Student: The target is the UspA domain protein from Nitrosotalea: MFKHIFVPYDGSNYSKHAFQVALEIATKFGSKITLVTCLFRPPEDESFYISEHIKNMDSLKNNAIIDLARLQEIAKVNKISADVHVMSCNSAVEALTTFANSNKVDLIVMGTRGNTGFKPLLLGSVSIGVSQHATCPILLVK

The starting antibody Fv, numbered sequentially along each chain, is: VH: EVKLEESGGGLVQPGGSMKLSCAASGFVFSNQYMDWVRQSPEKGLEWVAEIRTETDNYATNYAESVKGRFTISRDDSRSVVYLQMNNLKPEDTGIYYCTGQSYNYWGQGTTLTVSS VL: DIVLTQSPASLAVSLGQRATISCRASESLNSYGLYGFNWFQQKAGQPPKFLIYAVSKLASGVPARFSGSGSGTDFSLIIHPVEEDDTAVYFCQQSDENTWTFGGGTKLEIK

Folding the sequences together gives this model.
């Protein structure tokens, strides 16, 4: 049970806390972890400046890779196998739920909010959407 | 219930070779990094080697004192981790523990004595 | 490599009192190193038992009378109140990405 934990990560304190909770679960169940960051693709009409968009996406991808590598190191020092992915996304909900289903994830651990989340009284739109569309258990972390 | 059981220890002369095994059950072995840790009265606890998972391309790490002489390996289909020890020295004497699942589980150990 | 120096080497504490065990790292641990800073308990004739991880978090089944703290180079394990079952050798341990390092151990006895 809980052999493969999926942790969506956007750099927010919510997603950092979700990762810490996932580490604790992984040590108890002997799980592996997959960390995923979605990068928002610009709308098609903004692609008129294709070379600038390529540079911007490369910079964002590199920053995400660096951030995820830091989390991967934390998992490794705890003897937990962690795989990391950066995806280009039109919809974080669609990308995250498709990835989880395709990779036979059996637990999603994610923050209640992300970088653009509302104040503490409401769940973020991504966490709501993933909760509604995922086919495995979800643990939302405040 | 997690179980780790080491075997293969014994008496060997300096310069000799020995292979240790650790049989694992009760967890998803293929998800777990596995380690050998040894203990002697003189040096206390001393990490020896680590082997990682398929996700990590089965990367290995060794303590400097055993590099080039020891080889850790694993068989995920049998849930066993091995330690091949060559060119053994008296300072390799000790109890060898297998450990896994993020330090939570340790075997009872197998004793290696390197003596003429 | 980081060297861990434990003090004292042995400690005798009366039942119900506080035991404090110190561990000093040869260099300051960064944020990754703190996640890999642990304590182990070893009773006579037994393998080591995982006690505290990530400086201060209790491993499964460890009673609340054990606590850990520290930052930088200085770390502590506190046992309060001490019980007879706590007679053991205690080791601090640090992992980085590629290596493990153990302290030399502290023997706790109940007087």
């Amino acid at each position: 049970m809980f052999k493969h934990i999926f942790v969506p990560y956007d750099g927010s304190n919510y997603s950092k806390h979700a990762f810490q909770v996932a580490l604790e679960i992984a040590t108890k169940f002997g799980s592996k972890i997959t960390l995923v960051t979605c990068l928002f693709r610009p709308p098609e009409d903004e692609s008129f400046y294709i070379s600038e968009h390529i540079k911007n996406m490369d910079s964002l991808k590199n920053n995400a890779i660096i951030d995820l590598a830091r989390l991967q190191e934390i998992a490794k020092v705890n003897k937990i196998s962690a795989d990391v992915h950066v995806m280009s996304c039109n919809s974080a909900v669609e990308a995250l739920t498709t990835f989880a289903n395709s990779n036979k994830v059996d637990l999603i651990v994610m923050g209640t909010r992300g970088n653009t989340g509302f104040k503490p009284l409401l769940l973020g739109s991504v966490s709501i959407g993933v909760s509604q569309h995922a086919t495995c258990p979800i643990l939302l972390v405040k | 219930e997690v179980k780790l059981e080491e075997s293969g220890g014994g008496l060997v002369q300096p310069g000799g070779s020995m292979k240790l095994s650790c049989a694992a059950s009760g967890f998803v072995f293929s998800n777990q990094y596995m380690d050998w840790v040894r203990q002697s009265p003189e040096k206390g606890l001393e990490w020896v080697a680590e082997i990682r998972t398929e996700t990590d391309n089965y990367a290995t790490n060794y303590a400097e004192s055993v590099k080039g002489r020891f080889t850790i390996s694993r068989d995920d289909s049998r849930s066993v981790v091995y330690l091949q020890m060559n060119n053994l020295k008296p300072e390799d004497t000790g109890i060898y523990y297998c450990t896994g699942q993020s330090y939570n589980y340790w075997g009872q150990g197998t004793t290696l004595t390197v003596s003429s | 490599d980081i060297v861990l120096t434990q003090s004292p080497a042995s400690l005798a504490v009366s039942l119900g009192q506080r035991a404090t065990i110190s561990c000093r790292a040869s260099e300051s641990l960064n944020s990754y190193g703190l996640y890999g800073f642990n304590w182990f308990q070893q009773k006579a004739g037994q393998p080591p038992k995982f006690l505290i991880y990530a400086v201060s978090k209790l491993a499964s089944g460890v009673p609340a009378r054990f606590s850990g703290s520290g930052s930088g180079t200085d770390f502590s394990l506190i046992i309060h109140p001490v019980e007879e079952d706590d007679t053991a050798v205690y080791f601090c341990q640090q992992s980085d990405e590629n290596t493990w390092t153990f302290g030399g151990g502290t023997k706790l006895e109940i007087k």

Tutor: All structures and effects here are predicted, and none comes from a binding measurement.

Student: What does heavy-chain Y33E + light-chain S95V do?

Tutor: It ranks far worse, with no reliable pose. In the parent, heavy-chain Y33 in CDR-H1 lies against target K76, K79, I80 and S81, while light-chain S95 grazes target V77. Glutamate could complement the lysines but lacks the ring's broad surface. Either replacement may be responsible.

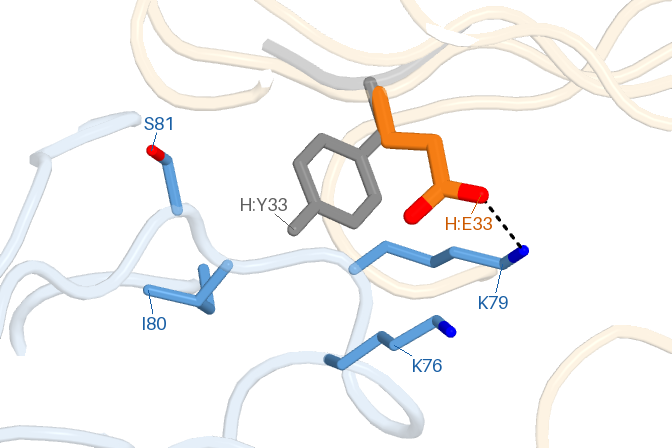
Heavy-chain Y33E near target K76, K79, I80 and S81, with the old side chain gray, the new orange and the target blue. Throughout, dashed lines are the polar contacts of just the one model drawn; the description keeps to bonds found in a majority of the models.

Student: And heavy-chain Q101T + S102H?

Tutor: This ranks far lower, and the complex cannot be placed with confidence. In the parent's CDR-H3, Q101 hydrogen-bonds to the target backbone at T27 and K28, and S102 to the backbone at N78. Threonine may be too short, or histidine too bulky, to keep those bonds.

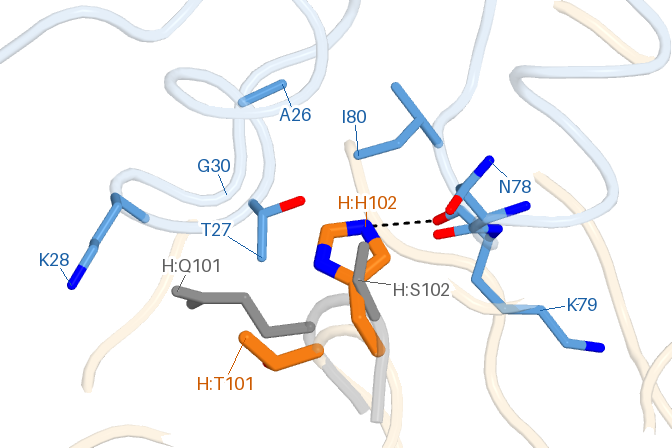
Heavy-chain Q101T + S102H near target T27, K28, G30 and N78.

Student: What about heavy-chain Y103F?

Tutor: The ranking is about the same, so the parent stays. Phenylalanine still rests on target K79 but loses tyrosine's hydrogen bond to the target V77 backbone. Heavy-chain N104 also loses its bond to target T27. The hydroxyl appears dispensable.

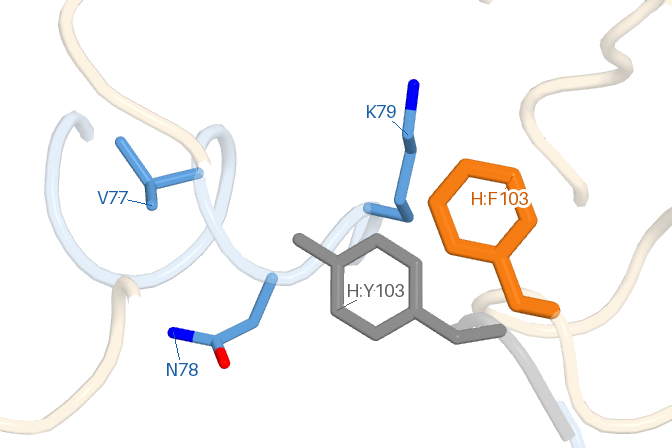
Heavy-chain Y103F beside target V77, N78 and K79.

Student: How does heavy-chain N31T + D35E fare?

Tutor: It is expected to reduce affinity sharply, and no dependable pose emerges. The parent's N31 bonds to the target K3 backbone and touches target K32, while its D35 forms a salt bridge with target K79. Both replacements keep polarity but alter reach, which may matter at either position.

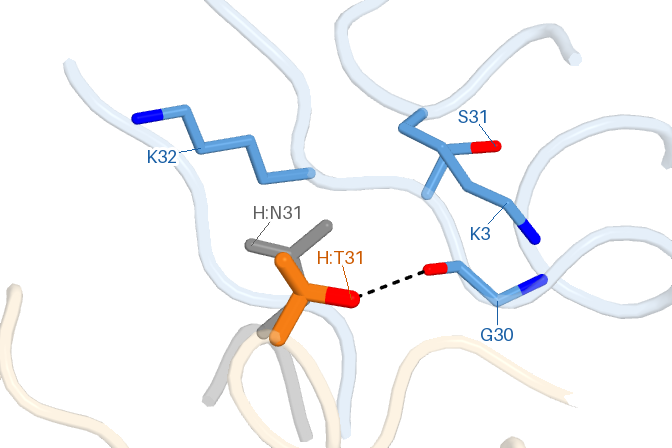
Heavy-chain N31T near target K3, G30 and K32.

Student: What happens with heavy-chain V28Y + R52D?

Tutor: The pair ranks far worse, leaving the binding mode uncertain. The parent's V28 contacts target K3, and its R52 sits near the likewise positive target K76. Reversing that charge looks attractive, but any benefit could be masked by the bulky tyrosine. The old contacts don't settle it.

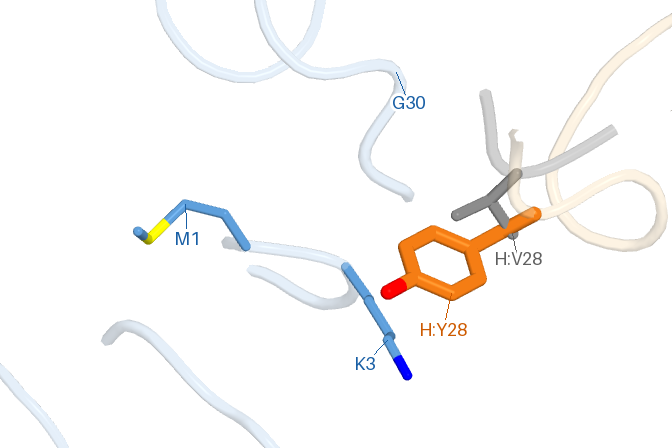
Heavy-chain V28Y near target M1, K3 and G30.

Student: And heavy-chain Y103L + light-chain Y32F?

Tutor: These rank far lower, without a trustworthy pose. Leucine removes the heavy-chain ring on target K79, and phenylalanine removes a hydroxyl from the light-chain ring on target R70, E73 and I74. Since heavy-chain Y103F is tolerated, aromaticity may matter at 103, though neither replacement is isolated.

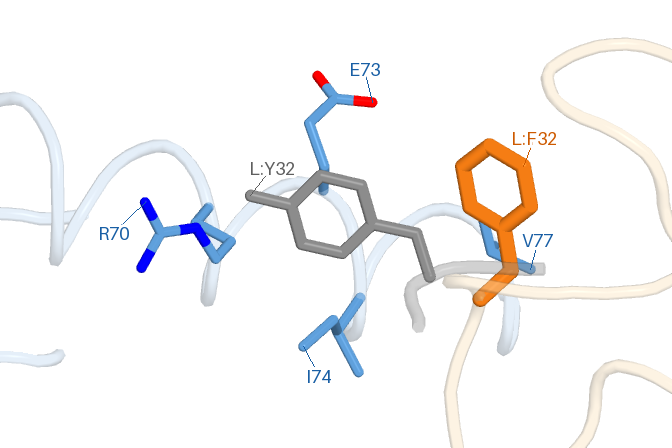
Light-chain Y32F beside target R70, E73 and I74.

Student: What comes of heavy-chain V28T + Q32S?

Tutor: It ranks better and becomes the parent. Heavy-chain T28 only brushes target K3 and G30, while S32 gives up glutamine's packing and backbone hydrogen bond at target G30. Heavy-chain T55 shifts from target D83 to S81, and light-chain Y32 leaves target E73. These contacts don't explain the gain, though a smaller side chain might let CDR-H1 settle more easily.

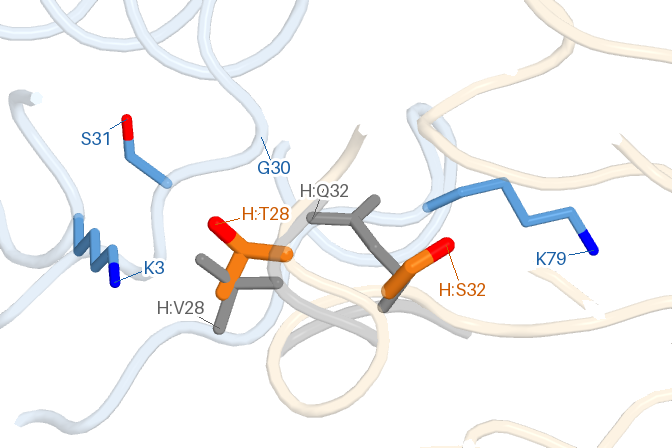
Heavy-chain V28T + Q32S near target K3, G30 and S31.

Student: What about heavy-chain T55M + light-chain E97N?

Tutor: This is expected to enhance affinity, and both replacements carry forward. In CDR-H2, threonine touches only target S81, whereas the longer, flexible methionine also reaches target strand residues K32, A82 and D83. In CDR-L3, glutamate lies against the equally negative target E73, and neutral asparagine makes no lasting contact. Added packing, relieved repulsion or both could account for the gain.

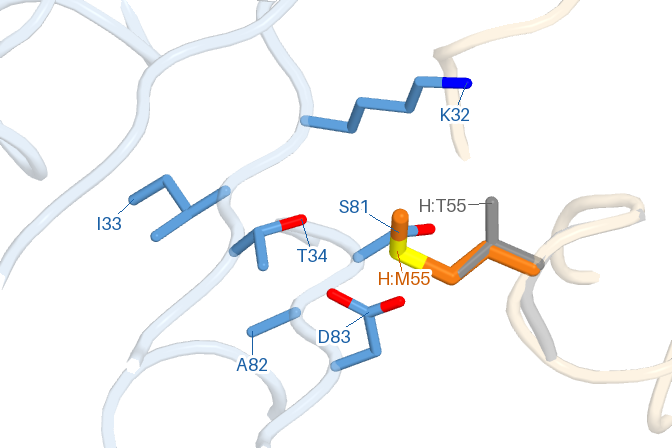
Heavy-chain T55M beside target K32, S81, A82 and D83.

Student: How does light-chain Y53R do?

Tutor: It ranks higher and is the new parent. At this framework position, tyrosine scarcely reaches target E24, while arginine packs against target T27 in a helix. Its positive charge may also suit E24, although no salt bridge appears between them. The gain comes despite light-chain Y35 losing its hydrogen bond to target Q20.

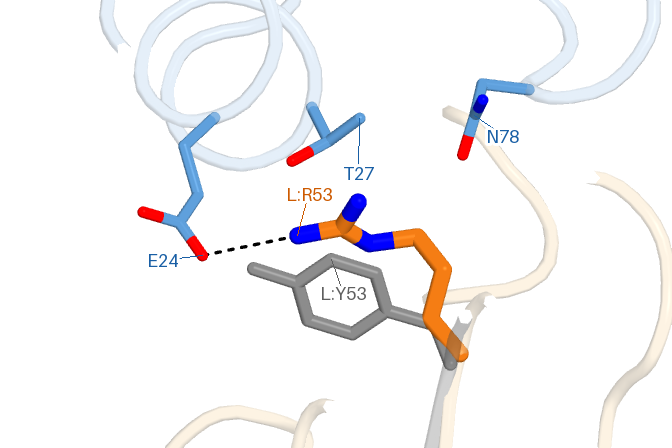
Light-chain Y53R near target E24, T27 and N78.

Student: And light-chain R53L?

Tutor: Predicted affinity is greatly reduced, so arginine stays. Leucine loses the contact with target T27, and heavy-chain D56 no longer packs against target S81. This suggests that the position rewards reach, and perhaps charge, which a shorter hydrophobic side chain cannot supply.

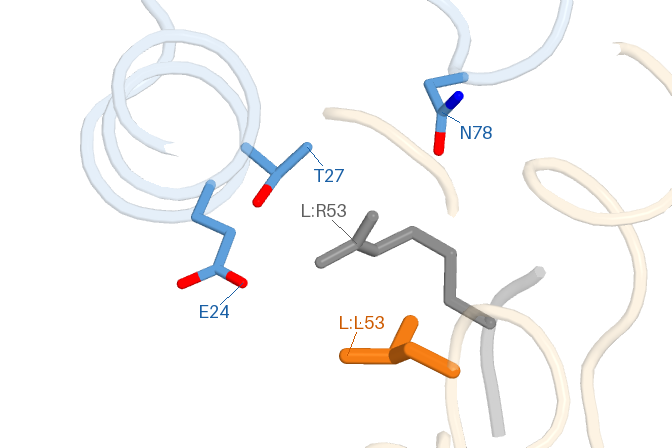
Light-chain R53L near target E24, T27 and N78.

Student: What does heavy-chain S102A + light-chain W100R give?

Tutor: It ranks worse. Heavy-chain alanine loses serine's contact with target T27 and its bond to the target N78 backbone. Light-chain arginine replaces a ring lying on target V77 and K79, and brings positive charge near that lysine. Either could hurt, even though light-chain N97 gains a hydrogen bond to target E73.

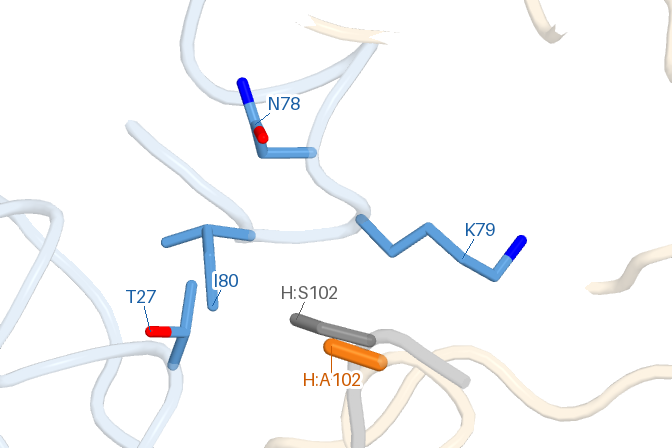
Heavy-chain S102A near target T27, N78 and K79.

Student: What about heavy-chain S102I + light-chain S31T?

Tutor: The design ranks lower than the parent. Isoleucine touches target T27, N78, K79 and I80, but the bond to N78 disappears, as do heavy-chain Q101's bonds to the target backbone. Light-chain position 31 has no stable contact either way, so isoleucine is the likelier cause, perhaps by displacing its neighbor.

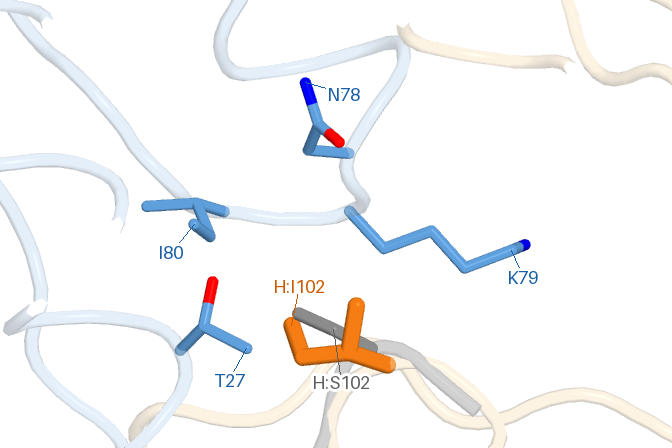
Heavy-chain S102I beside target T27, N78, K79 and I80.

Student: And light-chain Y32W + G36N?

Tutor: Together they are expected to reduce affinity. In CDR-L1, the larger tryptophan keeps tyrosine's contact with target R70 but leaves E73 for K16, D67 and L71. Asparagine bonds to the target V77 backbone, which glycine only skims. Meanwhile, light-chain Y35 loses target I74 and heavy-chain N31 loses target K32, so the new contacts may come at the cost of a shifted fit.

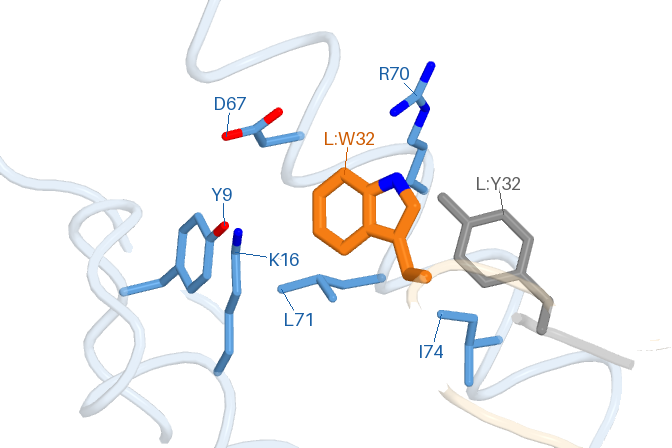
Light-chain Y32W near target K16, D67, R70 and L71, with the old binder laid onto the new pose.

Student: How does heavy-chain S102Y fare?

Tutor: It ranks worse. Tyrosine lies against target N78 and K79 but loses serine's contact with target T27 and its backbone bond at N78. Light-chain Y35 regains its bond to target Q20, which is not enough. With the alanine and isoleucine trials, this suggests that a small hydrogen-bonding side chain fits best.

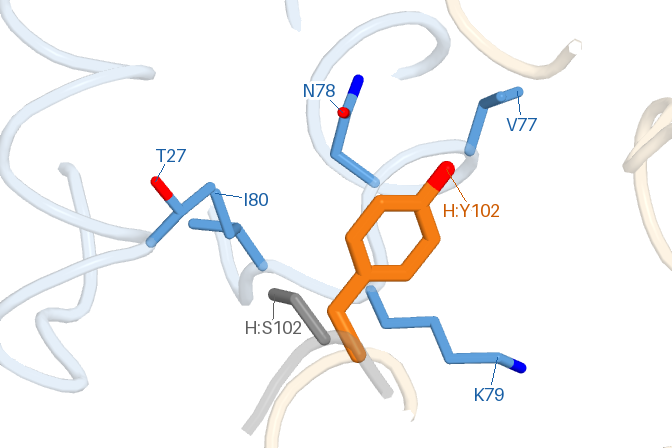
Heavy-chain S102Y near target T27, N78 and K79.

Student: Which design ranks highest overall?

Tutor: The one carrying heavy-chain V28T + Q32S + T55M and light-chain Y53R + E97N. It ranks far better than the start and has a confidently predicted interface.

Its sequence is: VH: EVKLEESGGGLVQPGGSMKLSCAASGFTFSNSYMDWVRQSPEKGLEWVAEIRTEMDNYATNYAESVKGRFTISRDDSRSVVYLQMNNLKPEDTGIYYCTGQSYNYWGQGTTLTVSS VL: DIVLTQSPASLAVSLGQRATISCRASESLNSYGLYGFNWFQQKAGQPPKFLIRAVSKLASGVPARFSGSGSGTDFSLIIHPVEEDDTAVYFCQQSDNNTWTFGGGTKLEIK

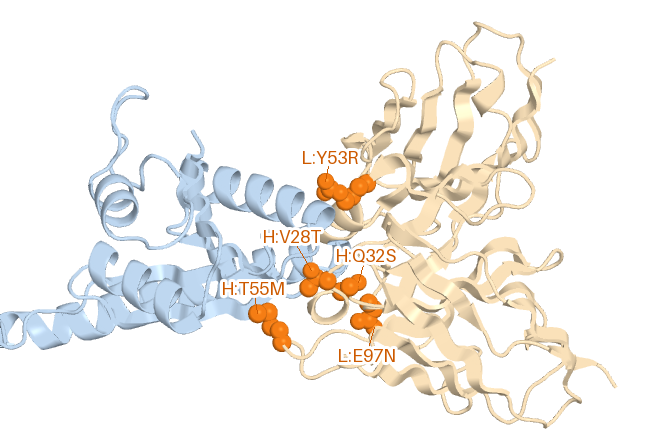
The whole final complex, with the target pale blue, the binder pale orange and side chains that differ from the start as orange spheres.

Student: What does this target want from a binder?

Tutor: The predictions favor surrounding target K79 with acids, heavy-chain D35 and E50, and aromatic rings, heavy-chain Y33 and Y103 and light-chain W100. Phenylalanine also serves at heavy-chain 103. They favor polar side chains that fit the target backbone: heavy-chain N31 at K3 and G30, Q101 at T27 and K28, and a small S102 at N78. Heavy-chain T53 and D56 supply hydrogen bonds to target S81.

Long, positive light-chain R53 suits the area around target T27. With less certainty, since they arrive in pairs, the predictions favor small polar residues at heavy-chain 28 and 32, methionine at heavy-chain 55 and a neutral residue at light-chain 97.

They argue against leucine at light-chain 53, bulk at heavy-chain 102 and, more tentatively, like charges beside target E73 or K79. Extra contact is not favored when it costs the CDR-H3 hydrogen bonds to the target's N78, T27 and K28 backbone.